# Mutational analysis of a minibinder against a cyanobacterial response regulator

The target was a response regulator from Cyanobacteriota, possibly a single domain of the full protein.

Target sequence: MCNSTIPHKGLRVLVVDSDLDSRELLIALFDGYEIETVTATCVSESLEAMQNTLPDLLISEIALPIEDGYTLMRKVQAFETNHRVRIPAIALTARTGNENRAQALAAGFCRHLPKPLDIDELIAAVACITEPNQEVAASTCS

Starting minibinder, 71 residues: MSEEERRRERYREMIKEWIKIYYESELGGEPDELLDRLMEEFGLTDEELAEFLRDAGKRLYEVMLRRAARR

Backbone model:
């Protein structure tokens, strides 16, 4: 059970979405919480961003150009293994419904959140996933 | 609560309200109406609005303009 409803300031979040407006809305939202936001438009940019600055959390669309969010998750998991780190991930996506949700969770996303964005749901998920006392709960995300 | 904490909370609430209106509004592509609604709801002075529009508010306003241009 998660007790936090507000994320800690100073978190670093990597947002992956090809849609400019989607990225800009999240940058603005997270600025209100003093969360550092880095953005990427595709899988290759995401991997570059992770190498430059390790994020505390990944938020990704599944519908990405060239390689989809499921391919991103496989590459993130390889990165996690190679660098011995954990990067929990939220899918924030127009690919909704029970089948898409099940597929996202099976791919390793901790949450599957539908578009259009429910702000309170996203913020609660971020706070829950990044809660400092989640050392045991980090295993449930994978 | 410190004055800075009140300012951050107010800033956060303005951002959230903008995003909610953006997603829920059937008025969708009307940037001036959205600004008027925010100024009225939060009791903003012109100076406070200008300050908001230098930061996250600028991003949100530009999102709105792009949406309006696509209609």
């Amino acid at each position: 059970m998660c007790n936090s409803t507000i994320p800690h300031k100073g978190l670093r979040v990597l947002v992956v979405d090809s849609d400019l407006d989607s990225r800009e809305l999240l940058i603005a939202l997270f600025d209100g919480y003093e969360i550092e936001t880095v953005t990427a438009t595709c899988v290759s940019e995401s991997l570059e961003a992770m190498q430059n600055t390790l994020p505390d959390l990944l938020i990704s669309e599944i519908a990405l150009p060239i390689e989809d969010g499921y391919t991103l998750m496989r590459k993130v998991q390889a990165f996690e293994t190679n660098h011995r780190v954990r990067i929990p991930a939220i899918a924030l996506t127009a690919r909704t419904g029970n089948e898409n949700r099940a597929q996202a969770l099976a791919a390793g996303f901790c949450r599957h959140l539908p578009k259009p964005l429910d702000i309170d749901e996203l913020i609660a998920a971020v706070a829950c996933i990044t809660e400092p006392n989640q050392e045991v709960a980090a295993s449930t995300c994978s | 609560m410190s004055e800075e904490e009140r300012r951050r909370e107010r800033y956060r609430e303005m951002i959230k309200e903008w995003i909610k209106i953006y997603y829920e509004s059937e008025l969708g592509g009307e940037p001036d109406e959205l600004l008027d609604r925010l100024m009225e709801e939060f009791g903003l002075t012109d100076e406070e609005l200008a300050e908001f529009l230098r930061d996250a508010g600028k991003r949100l306003y530009e999102v709105m303009l792009r949406r309006a241009a696509r209609r």

The site was largely helical. Target residues L25, A28, L29 and I119 offered a nonpolar surface, accompanied by loop residues P116 and L117 and the acidic D21, E24, D31, E34 and D120. The binder faced it with helices 1 and 3. All structures and binding effects described here were predicted computationally, and none was measured.

## 1. M39→K

Binder M39, in helix 2, had no persistent contact with the target. Its mutation to lysine was predicted to be beneficial, and this mutant became the working design. K39 also stayed clear of the target, so contacts did not explain the gain.

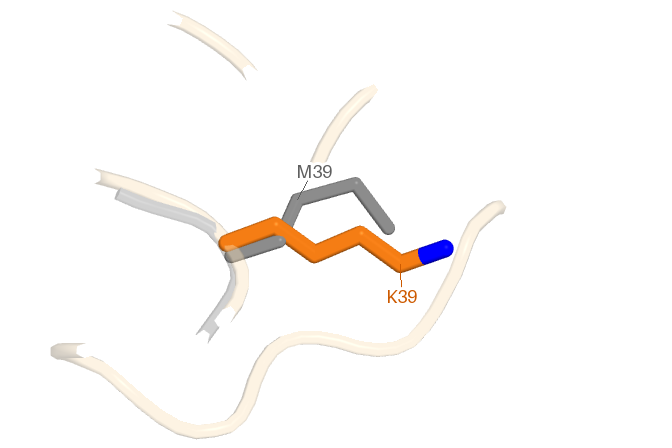
M39→K, with the old side chain gray and the new one orange; target residues, blue in other close-ups, are too distant to appear. These views use one predicted model apiece and draw its polar contacts as dashes; a bond that most other predictions lack is treated as absent in the text.

## 2. L60→R and R66→W

In binder helix 3, L60 rested on target A28, while R66 lay against target L20 and formed a salt bridge with D21. The pair was predicted to be strongly deleterious. No reliable binding pose emerged. Placing a charge on a nonpolar surface and removing a salt bridge could each have contributed.

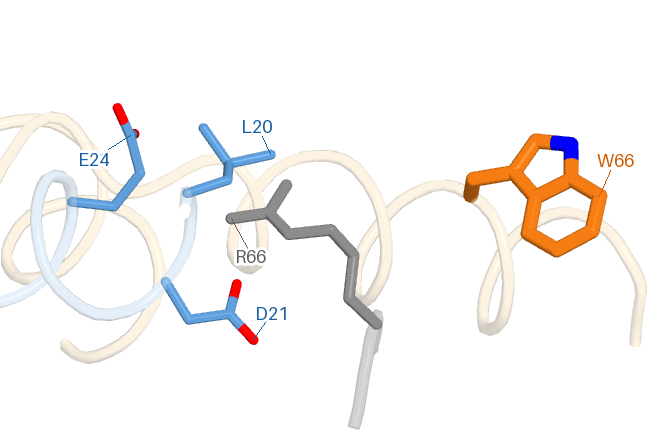
R66→W superimposed on the earlier design's pose, with target L20, D21 and E24.

## 3. R54→E and R59→A

Of these helix 3 residues, R54 made no lasting target contact, whereas R59 touched target I27 and A28 and formed a salt bridge with E24. A strongly deleterious effect was predicted. A59 still touched E24 but could not pair with its charge, and several helix 1 contacts disappeared. Both mutations made the binder more negative, which probably suited this acidic site poorly.

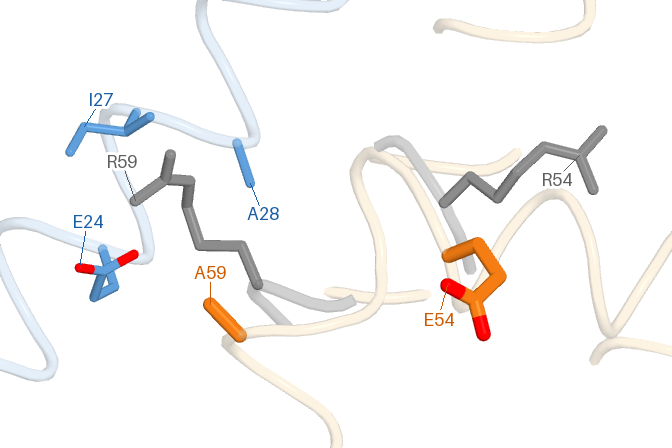
R54→E and R59→A, with target E24, I27 and A28.

## 4. I15→S and I19→V

In binder helix 1, I15 contacted target A28, and I19 sat against target L29 and I119. This mutant was predicted to be highly deleterious. S15 only grazed A28, and V19 kept I119 but lost L29. Valine, one carbon smaller, may have underfilled the nonpolar patch, although neither mutation was tested alone.

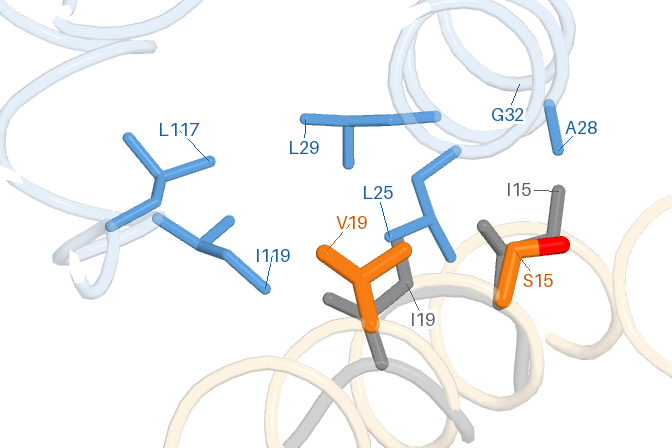
I15→S and I19→V near target A28, L29 and I119.

## 5. R8→N and Y23→R

R8, in helix 1, formed a salt bridge with target E34 and a hydrogen bond to the D31 backbone. Further along, binder Y23 covered target L25, P116 and L117. Together the mutations were predicted to be strongly deleterious. N8 disengaged, while R23 held only L117, adding a hydrogen bond to its backbone. That bond probably could not offset the lost ion pair and aromatic packing.

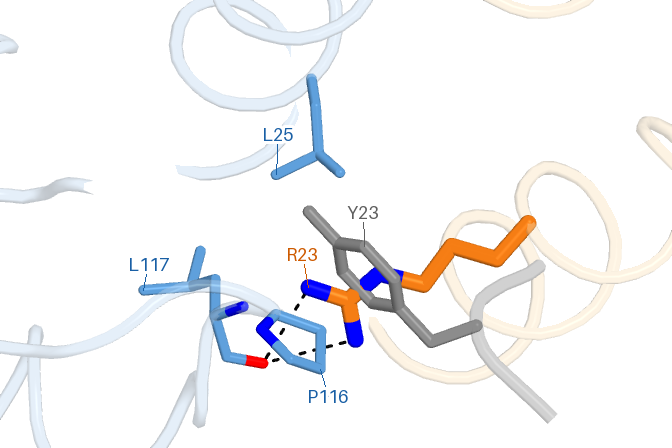
Y23→R beside target L25, P116 and L117.

## 6. I15→H and A56→E

Binder I15 and A56 converged on target A28 from helices 1 and 3. Replacing both was predicted to be severely deleterious, and the binder could not be placed with confidence. An imidazole ring and a carboxylate may have crowded this spot, with the latter possibly repelled by target D31.

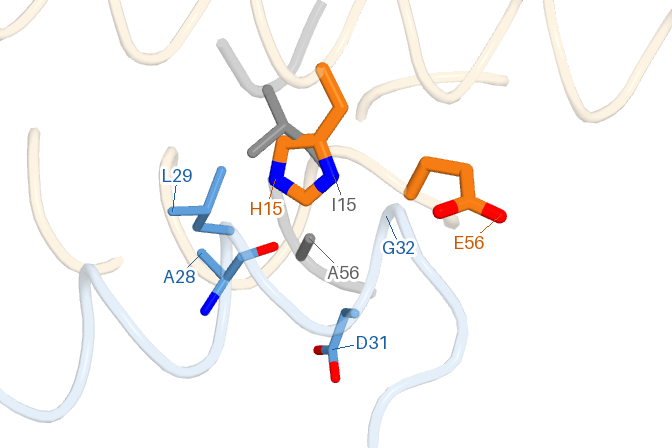
I15→H and A56→E, with target A28, L29, D31 and G32.

## 7. Y11→H and L60→S

Y11, in helix 1, lay against target D31 and G32 and hydrogen-bonded to D31; binder L60 touched target A28. The predicted effect was strongly deleterious. H11 made no stable contact, S60 scarcely reached A28, and binder R8 lost its backbone hydrogen bond. Reduced nonpolar coverage by the small, polar serine was one plausible cause, inseparable here from the loss of tyrosine.

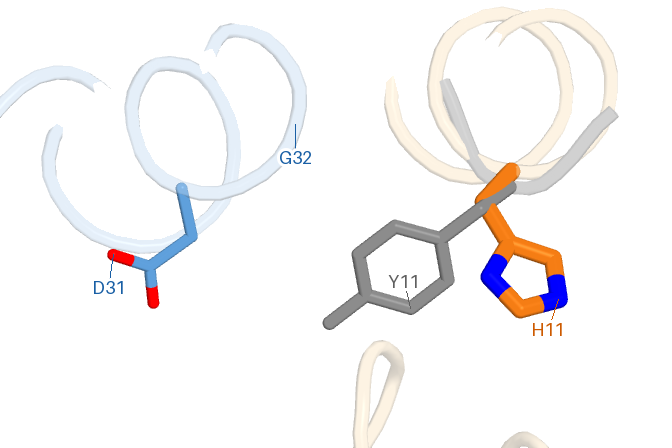
Y11→H next to target D31 and G32.

## 8. R12→N and R66→M

R12, in helix 1, lay along target G32 and Y33 and donated a hydrogen bond to the G32 backbone. Binder R66 engaged target L20 and D21. The combination was predicted to be highly deleterious and yielded no dependable pose. Asparagine presumably lacked arginine's reach, and methionine could not form a salt bridge.

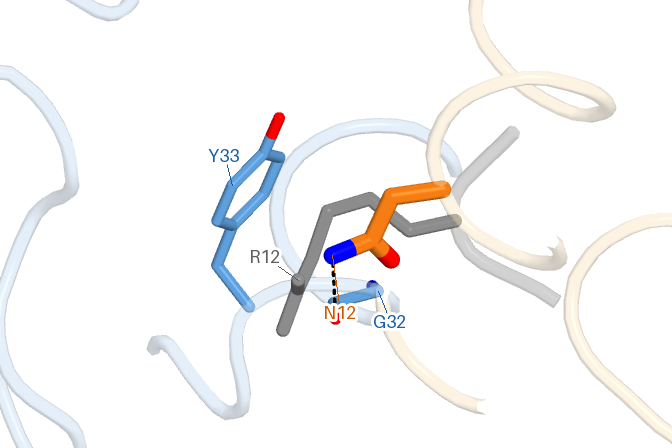
R12→N with target G32 and Y33.

## 9. R59→Y and V63→F

In helix 3, R59 paired with target E24 and touched I27 and A28, while V63 contacted target D21, E24 and L25. Introducing the two aromatic residues was predicted to be strongly deleterious. Y59 retained E24 and I27, and F63 retained D21 and L25. Binder R66 took over the E24 salt bridge, but R12, I15 and Y22 each lost an interaction, suggesting that the added bulk disturbed the seating of helix 1.

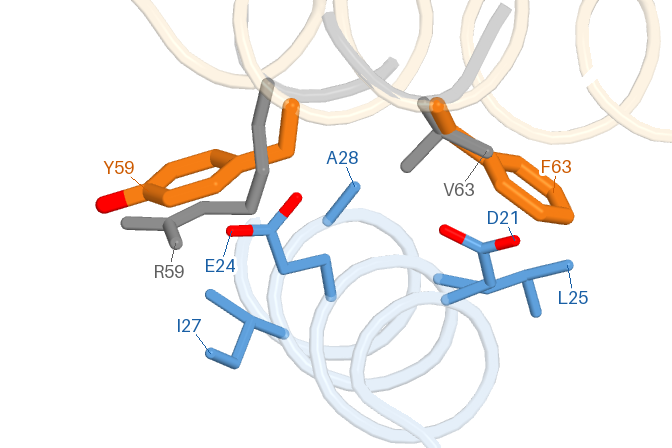
R59→Y and V63→F among target D21, E24, L25, I27 and A28.

## 10. R8→H and R66→I

Binder R8 engaged target E34 and the D31 backbone, and R66 engaged target L20 and D21. This mutant was predicted to be severely deleterious. Neither replacement kept a stable contact. The interface rearranged, with binder R67 now pairing with target D21, but this apparently did not compensate for the two arginines.

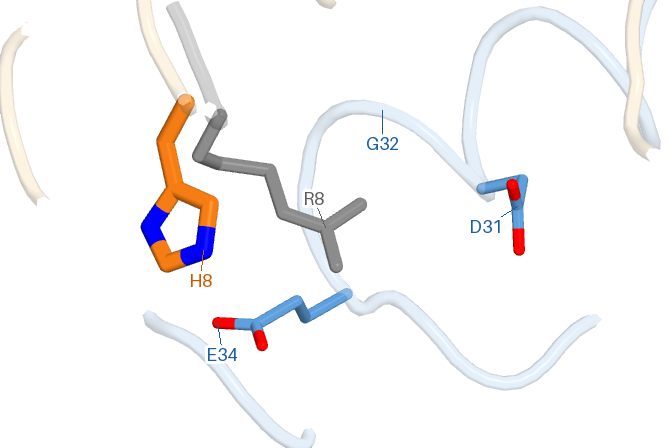
R8→H near target D31, G32 and E34.

## 11. L60→F and R70→N

Binder L60 touched target A28, and R70, near the end of helix 3, formed a salt bridge with target D21. The prediction was for a strongly deleterious change. F60 contacted target L25 instead of A28, binder V63 lost L25, and N70 disengaged. The ring may have displaced its neighbor, and the missing ion pair may also have mattered.

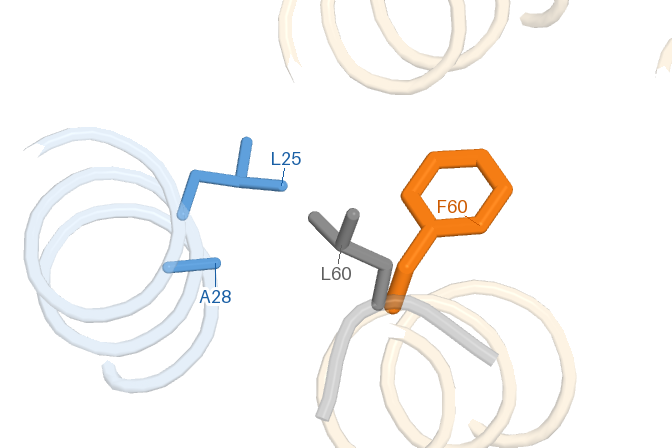
L60→F with target L25 and A28.

## 12. I15→S and L34→E

Binder I15 rested on target A28, whereas L34, in helix 2, had no persistent target contact. The pair was predicted to be beneficial, and both mutations joined K39 in the working design. Neither new residue held a steady contact, and binder Y11 lost its interactions with target D31 and G32, leaving the gain unexplained. Because serine was tolerated here, I19→V became the likelier liability in mutant 4, although L34→E might have masked a cost of S15.

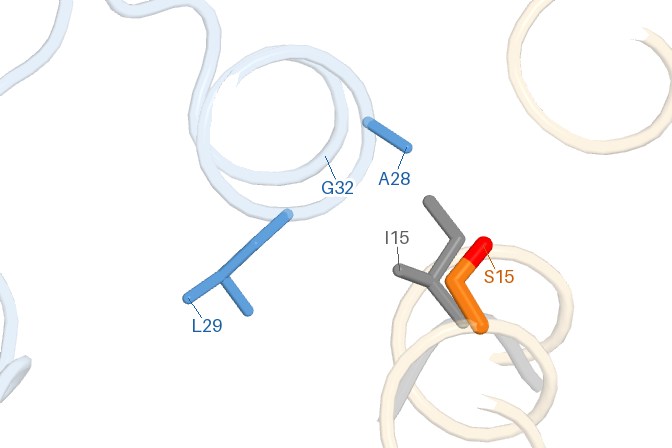
I15→S beside target A28, L29 and G32.

## 13. I19→F and R66→K

In the new working design, I19 contacted target L25, L29 and I119, and R66 still engaged target L20 and D21. Mutating both was predicted to be highly deleterious. The binding pose was uncertain. Phenylalanine may have been too large for the patch, or lysine, despite keeping the charge, may have failed to reproduce arginine's geometry.

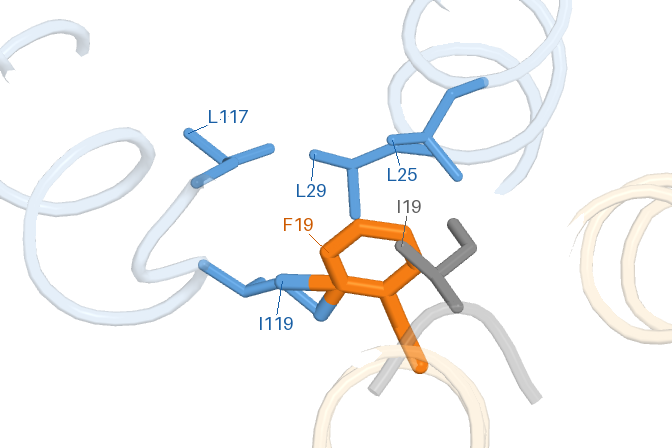
I19→F among target L25, L29, L117 and I119.

## 14. K16→F

K16, in helix 1, hydrogen-bonded to target Y33, lay against I119 and formed a salt bridge with D120. This single mutation was predicted to be strongly deleterious. F16 preserved only the I119 contact, implying that lysine's charged amino group supplied something that nonpolar packing could not.

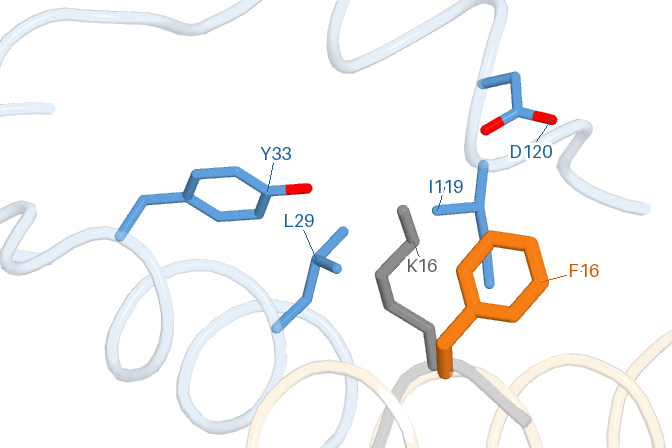
K16→F with target L29, Y33, I119 and D120.

## 15. R8→N and K16→G

Binder R8 now paired with target E34 while lying near the like-charged target K9, and binder K16 engaged target Y33, I119 and D120. A severely deleterious effect was predicted. N8 and G16 made only marginal contact with E34 and I119, respectively, and binder A56 lost target A28. The missing salt bridges were a likely cause, and glycine may also have destabilized helix 1.

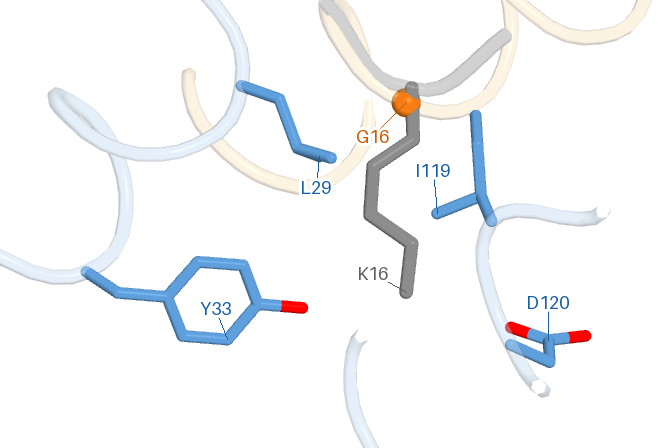
K16→G near target Y33, I119 and D120.

## 16. Y23→N and R70→P

Binder Y23 covered target L25, P116 and L117, and R70 paired with target D21. The mutant was predicted to be strongly deleterious. N23 touched P116 and hydrogen-bonded to the L117 backbone but lost L25, while P70 had no lasting contact. As in mutant 5, a new hydrogen bond seemed a poor exchange for an aromatic ring and a salt bridge.

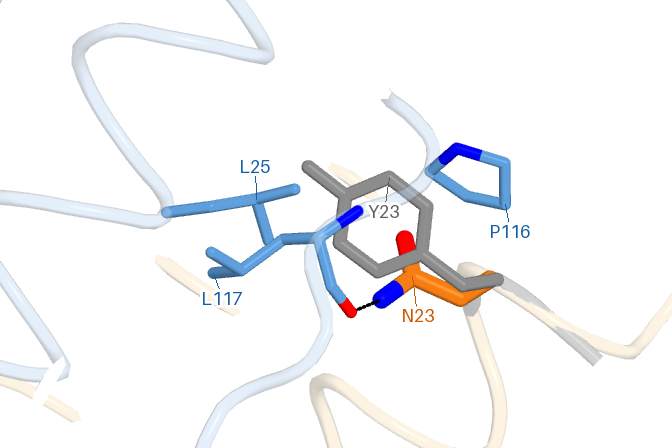
Y23→N beside target L25, P116 and L117.

## 17. T45→S and L60→I

T45, in a binder loop, had no stable target contact, and L60 touched target A28. These mutations were predicted to be beneficial and were carried forward. S45 remained off the interface, whereas I60 reached both target L25 and A28. Isoleucine's branching may have fitted this surface better, although a contribution from S45 could not be excluded.

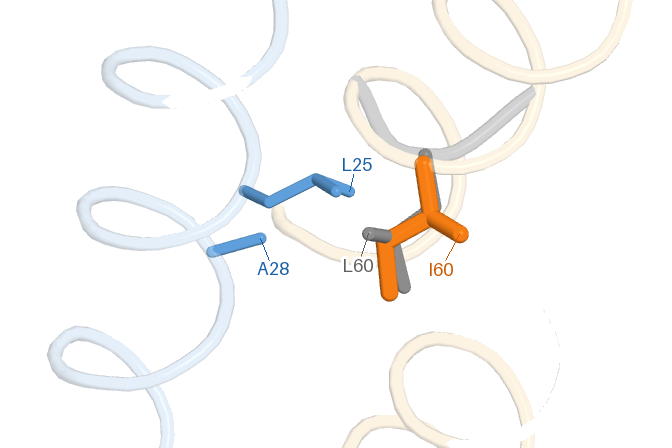
L60→I with target L25 and A28.

## Final design and preferences of the site

The best design carried I15→S, L34→E, M39→K, T45→S and L60→I. It was predicted to be a large improvement on the start, with a confidently modelled interface.

Final sequence: MSEEERRRERYREMSKEWIKIYYESELGGEPDEELDRLKEEFGLSDEELAEFLRDAGKRIYEVMLRRAARR

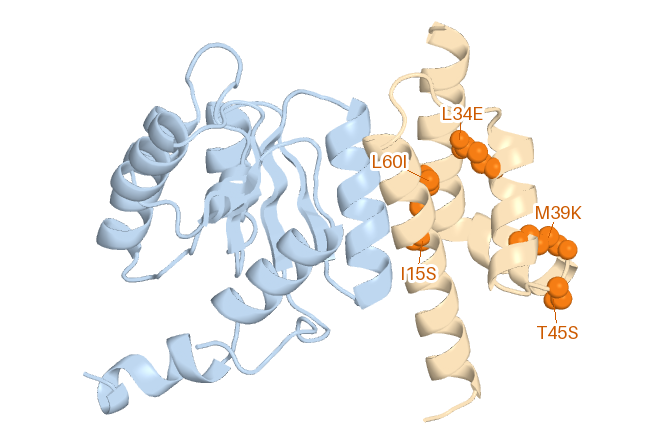
The final complex, with the target pale blue, the binder pale orange and the mutated side chains as orange spheres.

The predictions favored a closely fitted nonpolar center. Medium-sized, branched side chains served at binder I19 (against target L25, L29 and I119), I60 (target L25 and A28) and V63 (target D21 and L25). Small binder A56 sat on target A28, aromatic Y22 and Y23 covered target L25, and Y23 also reached the target's P116–L117 loop.

Around this center, the predictions favored long, positively charged side chains. Binder R8 paired with target E34, K16 with D120, R59 with E24, and R66 and R70 with D21, while binder R12 lay along target G32 and Y33. Among the interface positions, only K16 was mutated alone, so the other preferences were less certain. Polar residues were accommodated at binder positions 15, 34, 39 and 45, outside the final interface.

The changes to avoid, on these predictions, were removing the basic residues that face the target, replacing Y23 with a nonaromatic side chain, shrinking positions 19 or 60, and introducing rings or charges at the central aliphatic positions.